User: A proline sits in an arginine-flanked loop of my target, a bacterial HU family DNA-binding protein. How does my minibinder meet it?

Target: MNKRELVEAVCEQLQTTKTAAEETVNVVLKAVQEGVKADGQVSVAGFGTWNLRQRAARTGRNPQTGEPMQIKASTSVGFKPAKAWKDSLN

Starting binder: MSIEDLSRGERRELYRAAKEIVRERFRRVLRADDLRLMIIAKNVLEAGLDEIDMIGDPLAEPLYDQMQTYAEYLKQRIAERLRERRERQ

The predicted pose of the binder on its target:
Amino acid sequence: MNKRELVEAVCEQLQTTKTAAEETVNVVLKAVQEGVKADGQVSVAGFGTWNLRQRAARTGRNPQTGEPMQIKASTSVGFKPAKAWKDSLN
Amino acid sequence: MSIEDLSRGERRELYRAAKEIVRERFRRVLRADDLRLMIIAKNVLEAGLDEIDMIGDPLAEPLYDQMQTYAEYLKQRIAERLRERRERQ
């Protein structure tokens, strides 16, 4: 299922136009993105939690020589499904 | 049984044991010095980093750091080996 198919599913369930359904989907997804950026987390009970993952740059050790080795900073987003959702799949 | 069912002490021991296993396997990869094996090992480490992030357990941070360092080292080693092969053609 891609975004277009998701929008069509929402459109059918809400009995609205495809334009209105797409706008609704976009607003929800944008709010999640903005909430993760601003607060580091978005949590939706029964659905799951998005977490911002920030890893600082650090000096590691070259595993072969033991000499200092630079590890770059990184940023990512993780999603953890709610237990209720995971249980519903089994 | 999931990690969430384990006590703090049990999780700490689990991550310590995992860290030793990863170190041992990584040393075998280095001794083999085989380009294909290094690529596979790097990809396995990166997938493991994603899994550890999804768990989100602070007790796993030393394991994460070790695996991240190994993956970065292998990326550099792979790049060197590919460069050497190109130069010898």
């Amino acid at each position: 299922m891609n975004k277009r198919e998701l929008v069509e599913a929402v459109c059918e369930q809400l009995q609205t136009t495809k334009t209105a359904a797409e706008e609704t989907v976009n607003v929800v997804l944008k709010a999640v993105q903005e909430g993760v950026k601003a607060d580091g987390q978005v949590s939706v009970a029964g659905f799951g939690t998005w977490n911002l993952r920030q890893r600082a740059a650090r000096t590691g050790r070259n595993p072969q020589t033991g000499e200092p080795m630079q590890i770059k900073a990184s940023t990512s987003v993780g999603f953890k499904p709610a237990k209720a959702w995971k249980d519903s799949l089994n | 049984m999931s990690i969430e069912d384990l006590s703090r002490g049990e999780r700490r021991e689990l991550y310590r044991a995992a860290k030793e296993i990863v170190r041992e396997r990584f040393r075998r990869v280095l001794r083999a010095d085989d380009l294909r094996l290094m690529i596979i090992a790097k990809n396995v480490l990166e997938a493991g980093l994603d899994e550890i992030d999804m768990i989100g357990d602070p007790l796993a941070e030393p394991l994460y750091d070790q695996m991240q360092t190994y993956a970065e080292y292998l990326k550099q080693r792979i790049a060197e080996r590919l460069r050497e092969r190109r130069e010898r053609q």

Expert: Binder F26, Y70 and Y73 gather around that proline, P63, while binder acids pair with target R55 and R58. Every structure and binding outcome here is computed, not measured. This design is our first reference, the running best on which each variant is built.

User: How do you rate E to I at binder position 72?

Expert: Neutral, by prediction, so the reference stays. Both side chains rest against target M69 and I71, suggesting that this contact needs no charge.

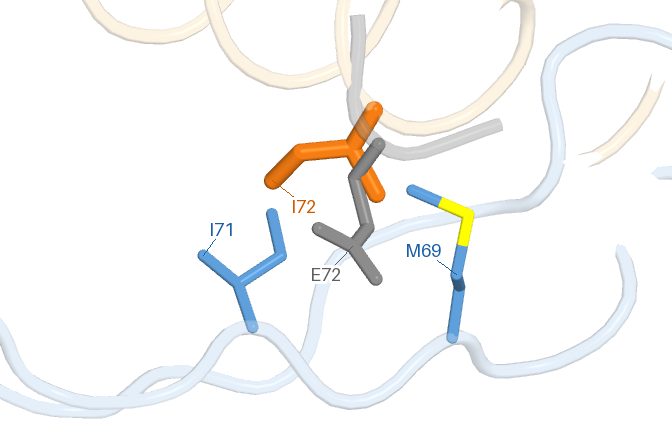
E to I at position 72, with the old side chain gray, the new orange, and target M69 and I71 blue. Throughout, dashed lines are the polar contacts of just the one model drawn; the description keeps to bonds found in a majority of the models.

User: Would you keep D to E at position 53 with D to Y at 65?

Expert: Either way; predicted binding doesn't shift, so the reference stands. E53 retains the salt bridge to target R55 and adds one to R53. Y65 still touches target R58 but cannot pair with its charge.

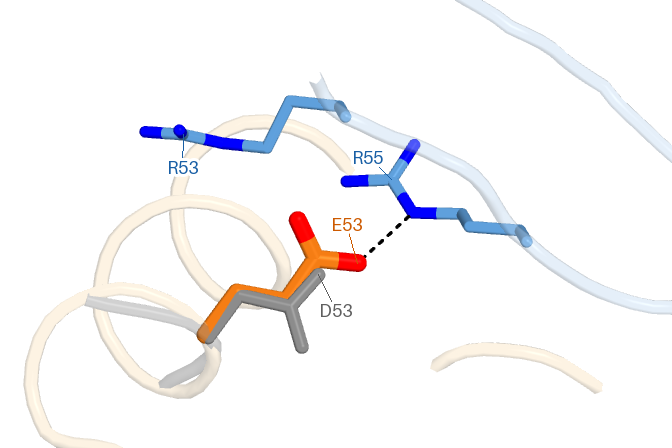
D to E at position 53 near target R53 and R55, with the old binder overlaid on the new pose.

User: What do E to K at position 4 and D to E at 53 do to affinity?

Expert: Nothing meaningful; predicted affinity holds. Neither residue at binder position 4 touches the target steadily, and the longer acid at 53 still pairs with target R55.

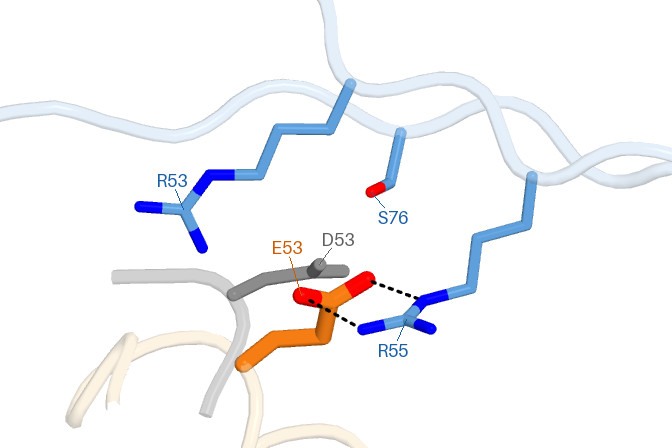
D to E at position 53, with target R53, R55 and S76.

User: Rate D to F at position 65.

Expert: Most likely neutral in the model. The ring lies against target R58 and G60, but R58 loses its salt bridge to this position and its hydrogen bonds to binder Q68 and T69, pairing with binder E61 instead. Gains and losses may cancel.

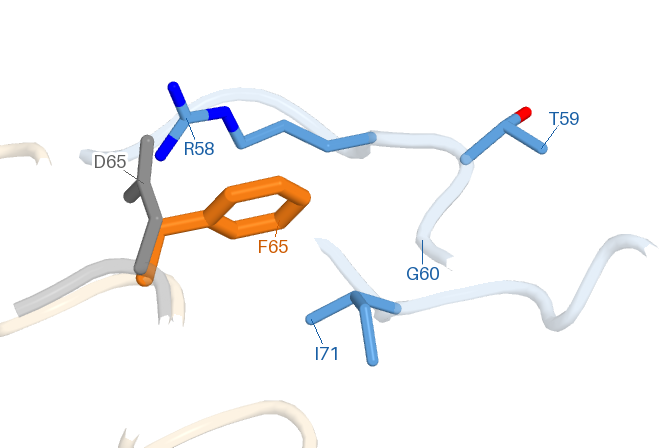
D to F at position 65, with target R58, G60 and I71.

User: Keep or drop Y to W at position 64 with T to K at 69?

Expert: Drop it; predicted binding suffers. Binder Y64 lies against target R55 and T69 hydrogen-bonds to R58, whereas the variant has no reliable placement. Lysine near arginine may be unfavorable, but neither mutation is isolated.

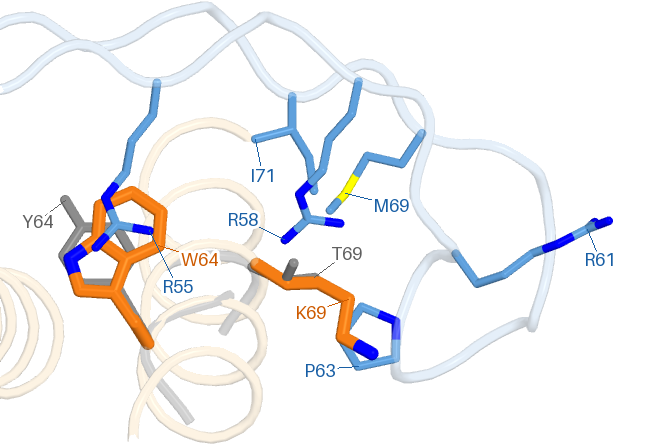
Y to W at position 64 and T to K at 69, with target R55, R58 and M69.

User: What do F to M at position 26 and D to F at 65 do to affinity?

Expert: They raise predicted affinity, making this the new reference. M26 preserves the contact with target P63, which binder L30 now joins. F65 trades the salt bridge for packing across target R58, G60 and I71, and binder D53 gains a hydrogen bond to target S76. Since F65 alone is neutral, M26 probably contributes, by itself or together with the ring.

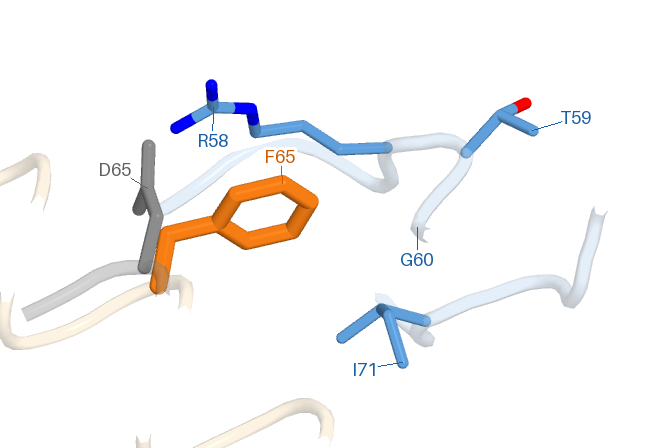
D to F at position 65, beside target R58, T59, G60 and I71.

User: Rate L to R at position 30 with E to L at 61.

Expert: Very harmful, by prediction. In the reference, L30 touches target P63 and Q64, and E61 pairs with target R53 and R55. The variant cannot be placed confidently; charging a nonpolar contact and removing an acid could both hurt.

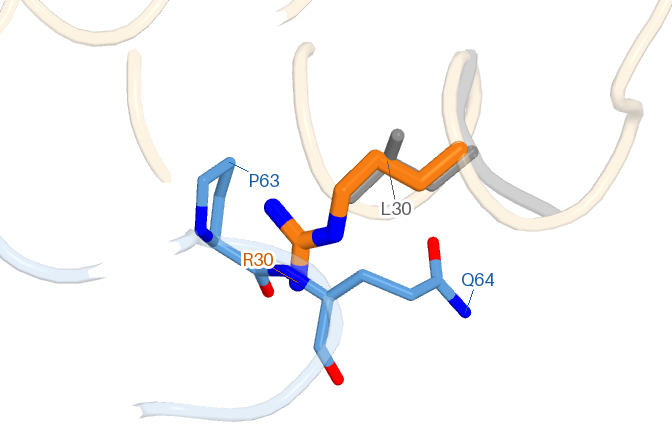
L to R at position 30 near target P63 and Q64, overlaid on the earlier pose.

User: Would you keep E to H at position 4?

Expert: Either way; expected binding is similar, and E4 stays. Its salt bridge to target K86 gives way to a faint brush with K80 and K86, so that bridge seems dispensable.

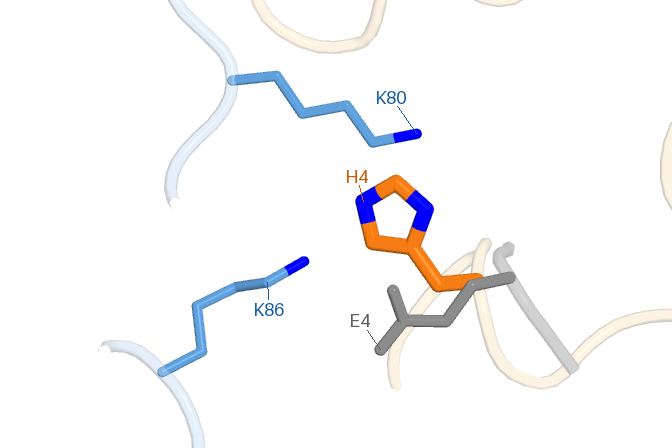
E to H at position 4, with target K80 and K86.

User: How does affinity respond to D to H at position 53 with Y to F at 70?

Expert: It is predicted to fall sharply, and no dependable arrangement emerges. Binder D53 engages target R55 and S76, while Y70 touches P63. Losing the acid seems more disruptive than losing a hydroxyl, though this pair cannot establish that.

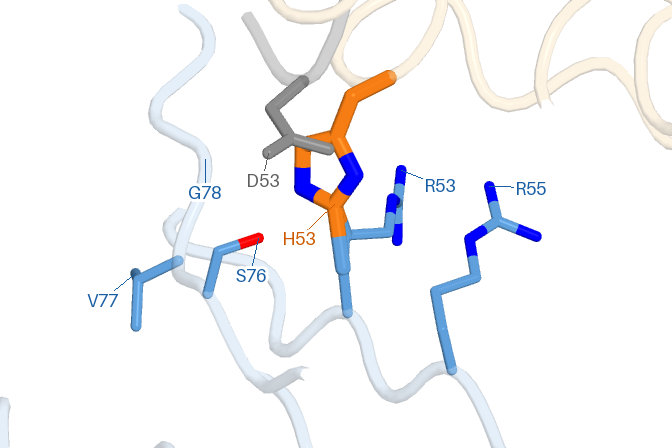
D to H at position 53, with target R53, R55 and S76.

User: Rate L to V at position 30 with F to L at 65.

Expert: Harmful, the prediction suggests. V30 still reaches target P63 and Q64, but L65 retains only R58, losing G60 and I71. Leucine may be too small to span that surface.

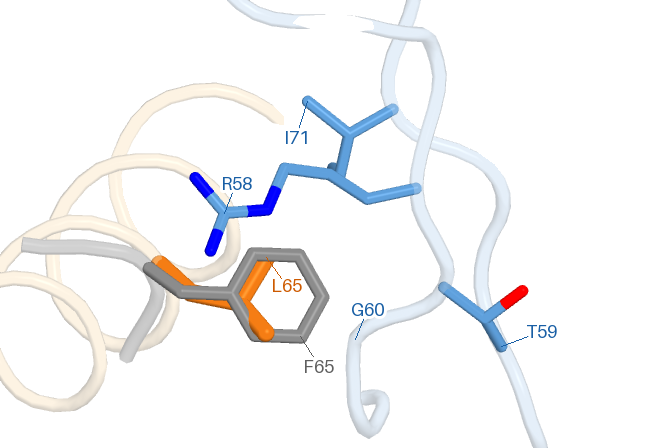
F to L at position 65, with target R58, G60 and I71.

User: Keep or drop D to W at position 57 with Q to M at 76?

Expert: Drop it; modelled binding weakens. The original residues only graze target R53 and M69, respectively, and their replacements make no lasting contact. The harm may be indirect, as binder M26 leaves target P63, D53 leaves S76, and E4 leaves K86, despite new polar contacts elsewhere.

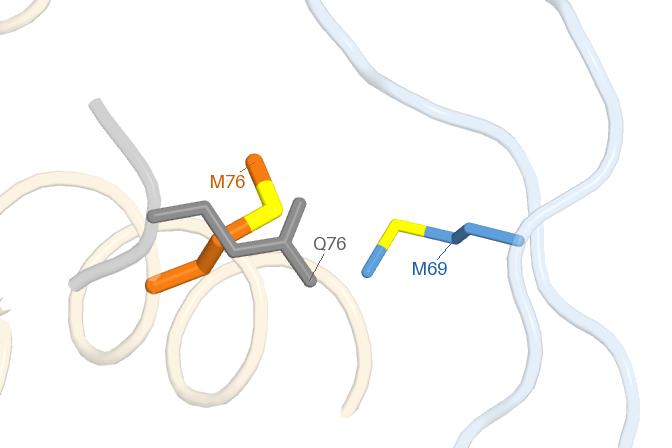
Q to M at position 76, with target M69.

User: What do M to L at position 26 and T to W at 69 do to affinity?

Expert: They lower predicted affinity greatly, leaving the binder's placement uncertain. In the reference, M26 meets target P63 and T69 fits against target M69 and I71. Tryptophan might crowd that space, although leucine could share the blame.

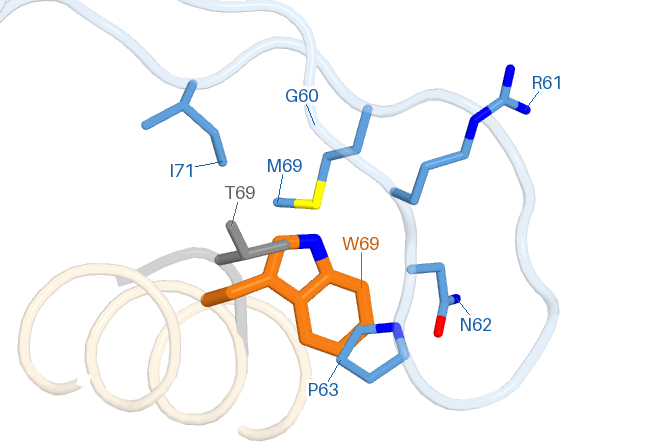
T to W at position 69, with target P63, M69 and I71.

User: Rate D to M at position 53 with F to L at 65.

Expert: Strongly harmful, as modelled. M53 touches target R53 but gives up the R55 salt bridge and S76 hydrogen bond. L65 again loses target G60 and I71, so both polar anchoring and packing appear to suffer.

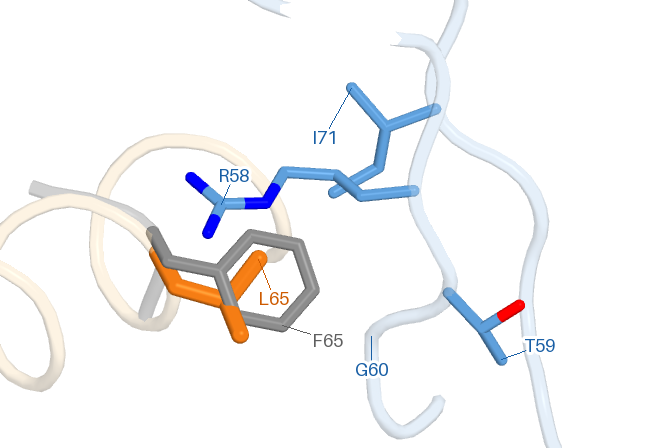
F to L at position 65, beside target R58, T59, G60 and I71.

User: Would you keep D to S at position 50?

Expert: Keep it; predicted binding improves, and this becomes the reference. Neither residue contacts the target steadily, and binder E4 loses its bridge to target K86. The contacts don't explain the gain.

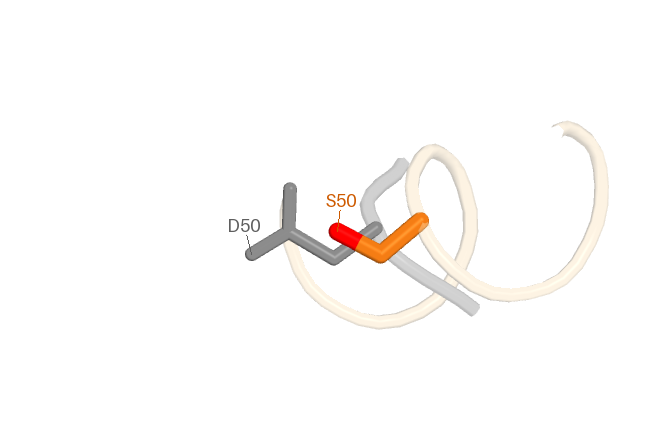
D to S at position 50, with no target residue near enough to draw.

User: What happens to affinity with E to D at position 4 and F to V at 65?

Expert: Computed affinity drops steeply. Binder E4 pairs with target K80 in this reference, while the shorter D4 holds no contact. V65, like leucine, touches target R58 but misses G60 and I71, again suggesting that the ring's reach matters.

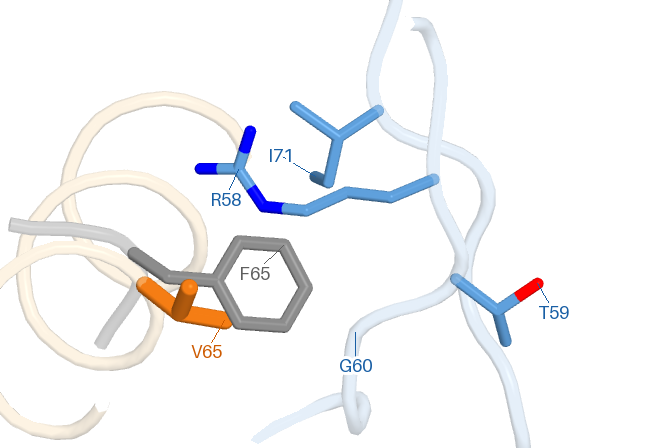
F to V at position 65, with target R58, G60 and I71.

User: Rate A to R at position 47 with M to H at 54.

Expert: Beneficial, by prediction, and both enter the reference. Where M54 only skims the target, H54 settles against its G78 and hydrogen-bonds to the F79 backbone. Binder E4 also regains target K86. Position 47 makes no stable contact before or after, so histidine is the plausible contributor, though it is not tested alone.

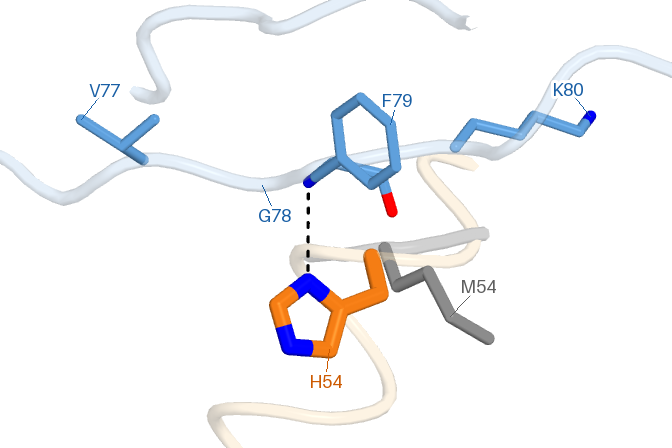
M to H at position 54, with target G78, F79 and K80.

User: Keep or drop D to K at position 53 with Y to R at 64?

Expert: Drop it; predicted binding suffers badly, with no trustworthy bound arrangement. Binder D53 and Y64 both hold target R55 in the reference, so positive replacements probably repel that arginine.

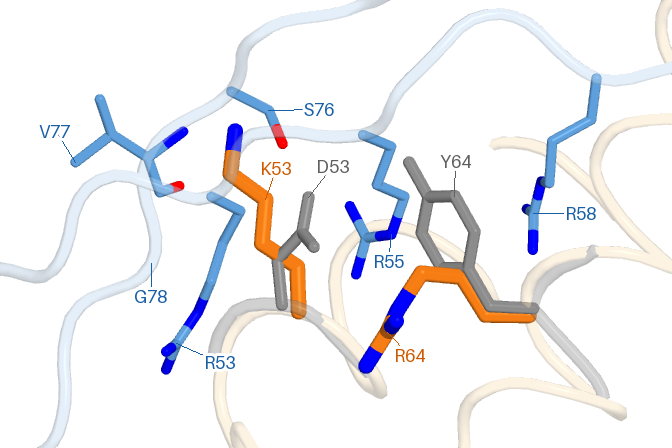
D to K at position 53 and Y to R at 64 near target R53, R55 and S76, overlaid on the earlier pose.

User: What does E to W at position 61 do to affinity?

Expert: It lowers expected affinity a great deal. Tryptophan lies against target R55 but cannot replace glutamate's salt bridge. This lone mutation suggests that charge pairing suits the spot better than bulk.

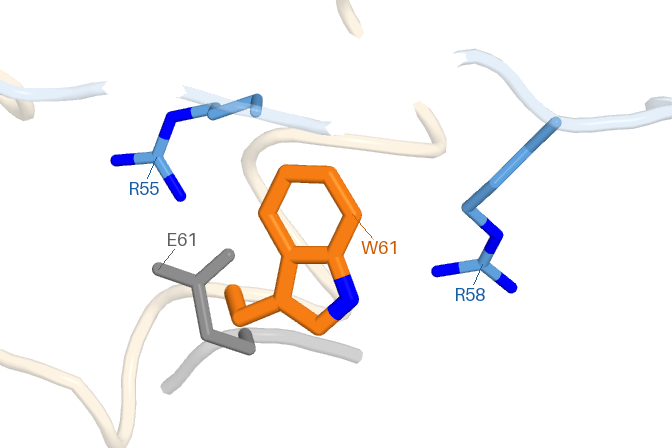
E to W at position 61, with target R55 and R58.

User: Which design comes out best, and what does this target want?

Expert: The current reference, predicted to bind far better than the start. It carries F to M at position 26, A to R at 47, D to S at 50, M to H at 54 and D to F at 65.

Final binder: MSIEDLSRGERRELYRAAKEIVRERMRRVLRADDLRLMIIAKNVLERGLSEIDHIGDPLAEPLYFQMQTYAEYLKQRIAERLRERRERQ

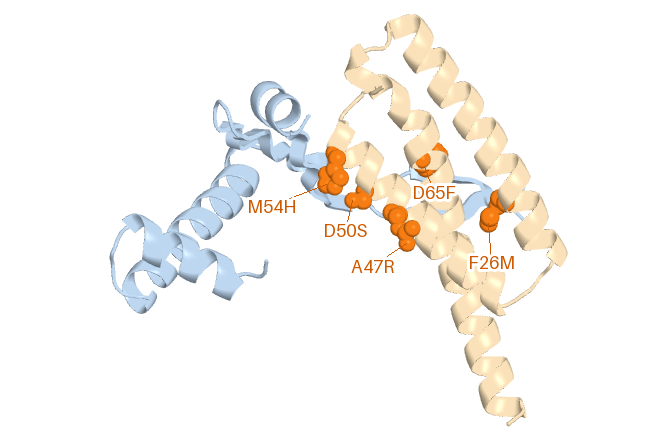
The final complex, with the target pale blue, the binder pale orange and mutated side chains as orange spheres.

The predictions favor acids at binder positions 53 and 61 facing target R55, supported by binder Y64. Aspartate and glutamate both serve at 53 in the starting design. They also favor nonpolar and aromatic side chains around target P63, supplied by binder M26, L30, Y70 and Y73.

Between those patches, the preferred design spreads F65 across target R58, G60 and I71, with binder Q68, a compact T69 and E72 also meeting I71. Binder H54 adds a hydrogen bond to the target's strand backbone, while S50 is favored for reasons the contacts leave open.

The predictions argue against removing the acids at binder 53 and 61, shrinking F65 to leucine or valine, or placing positive or bulkier residues at 30, 64 and 69, although most of these warnings rest on paired mutations.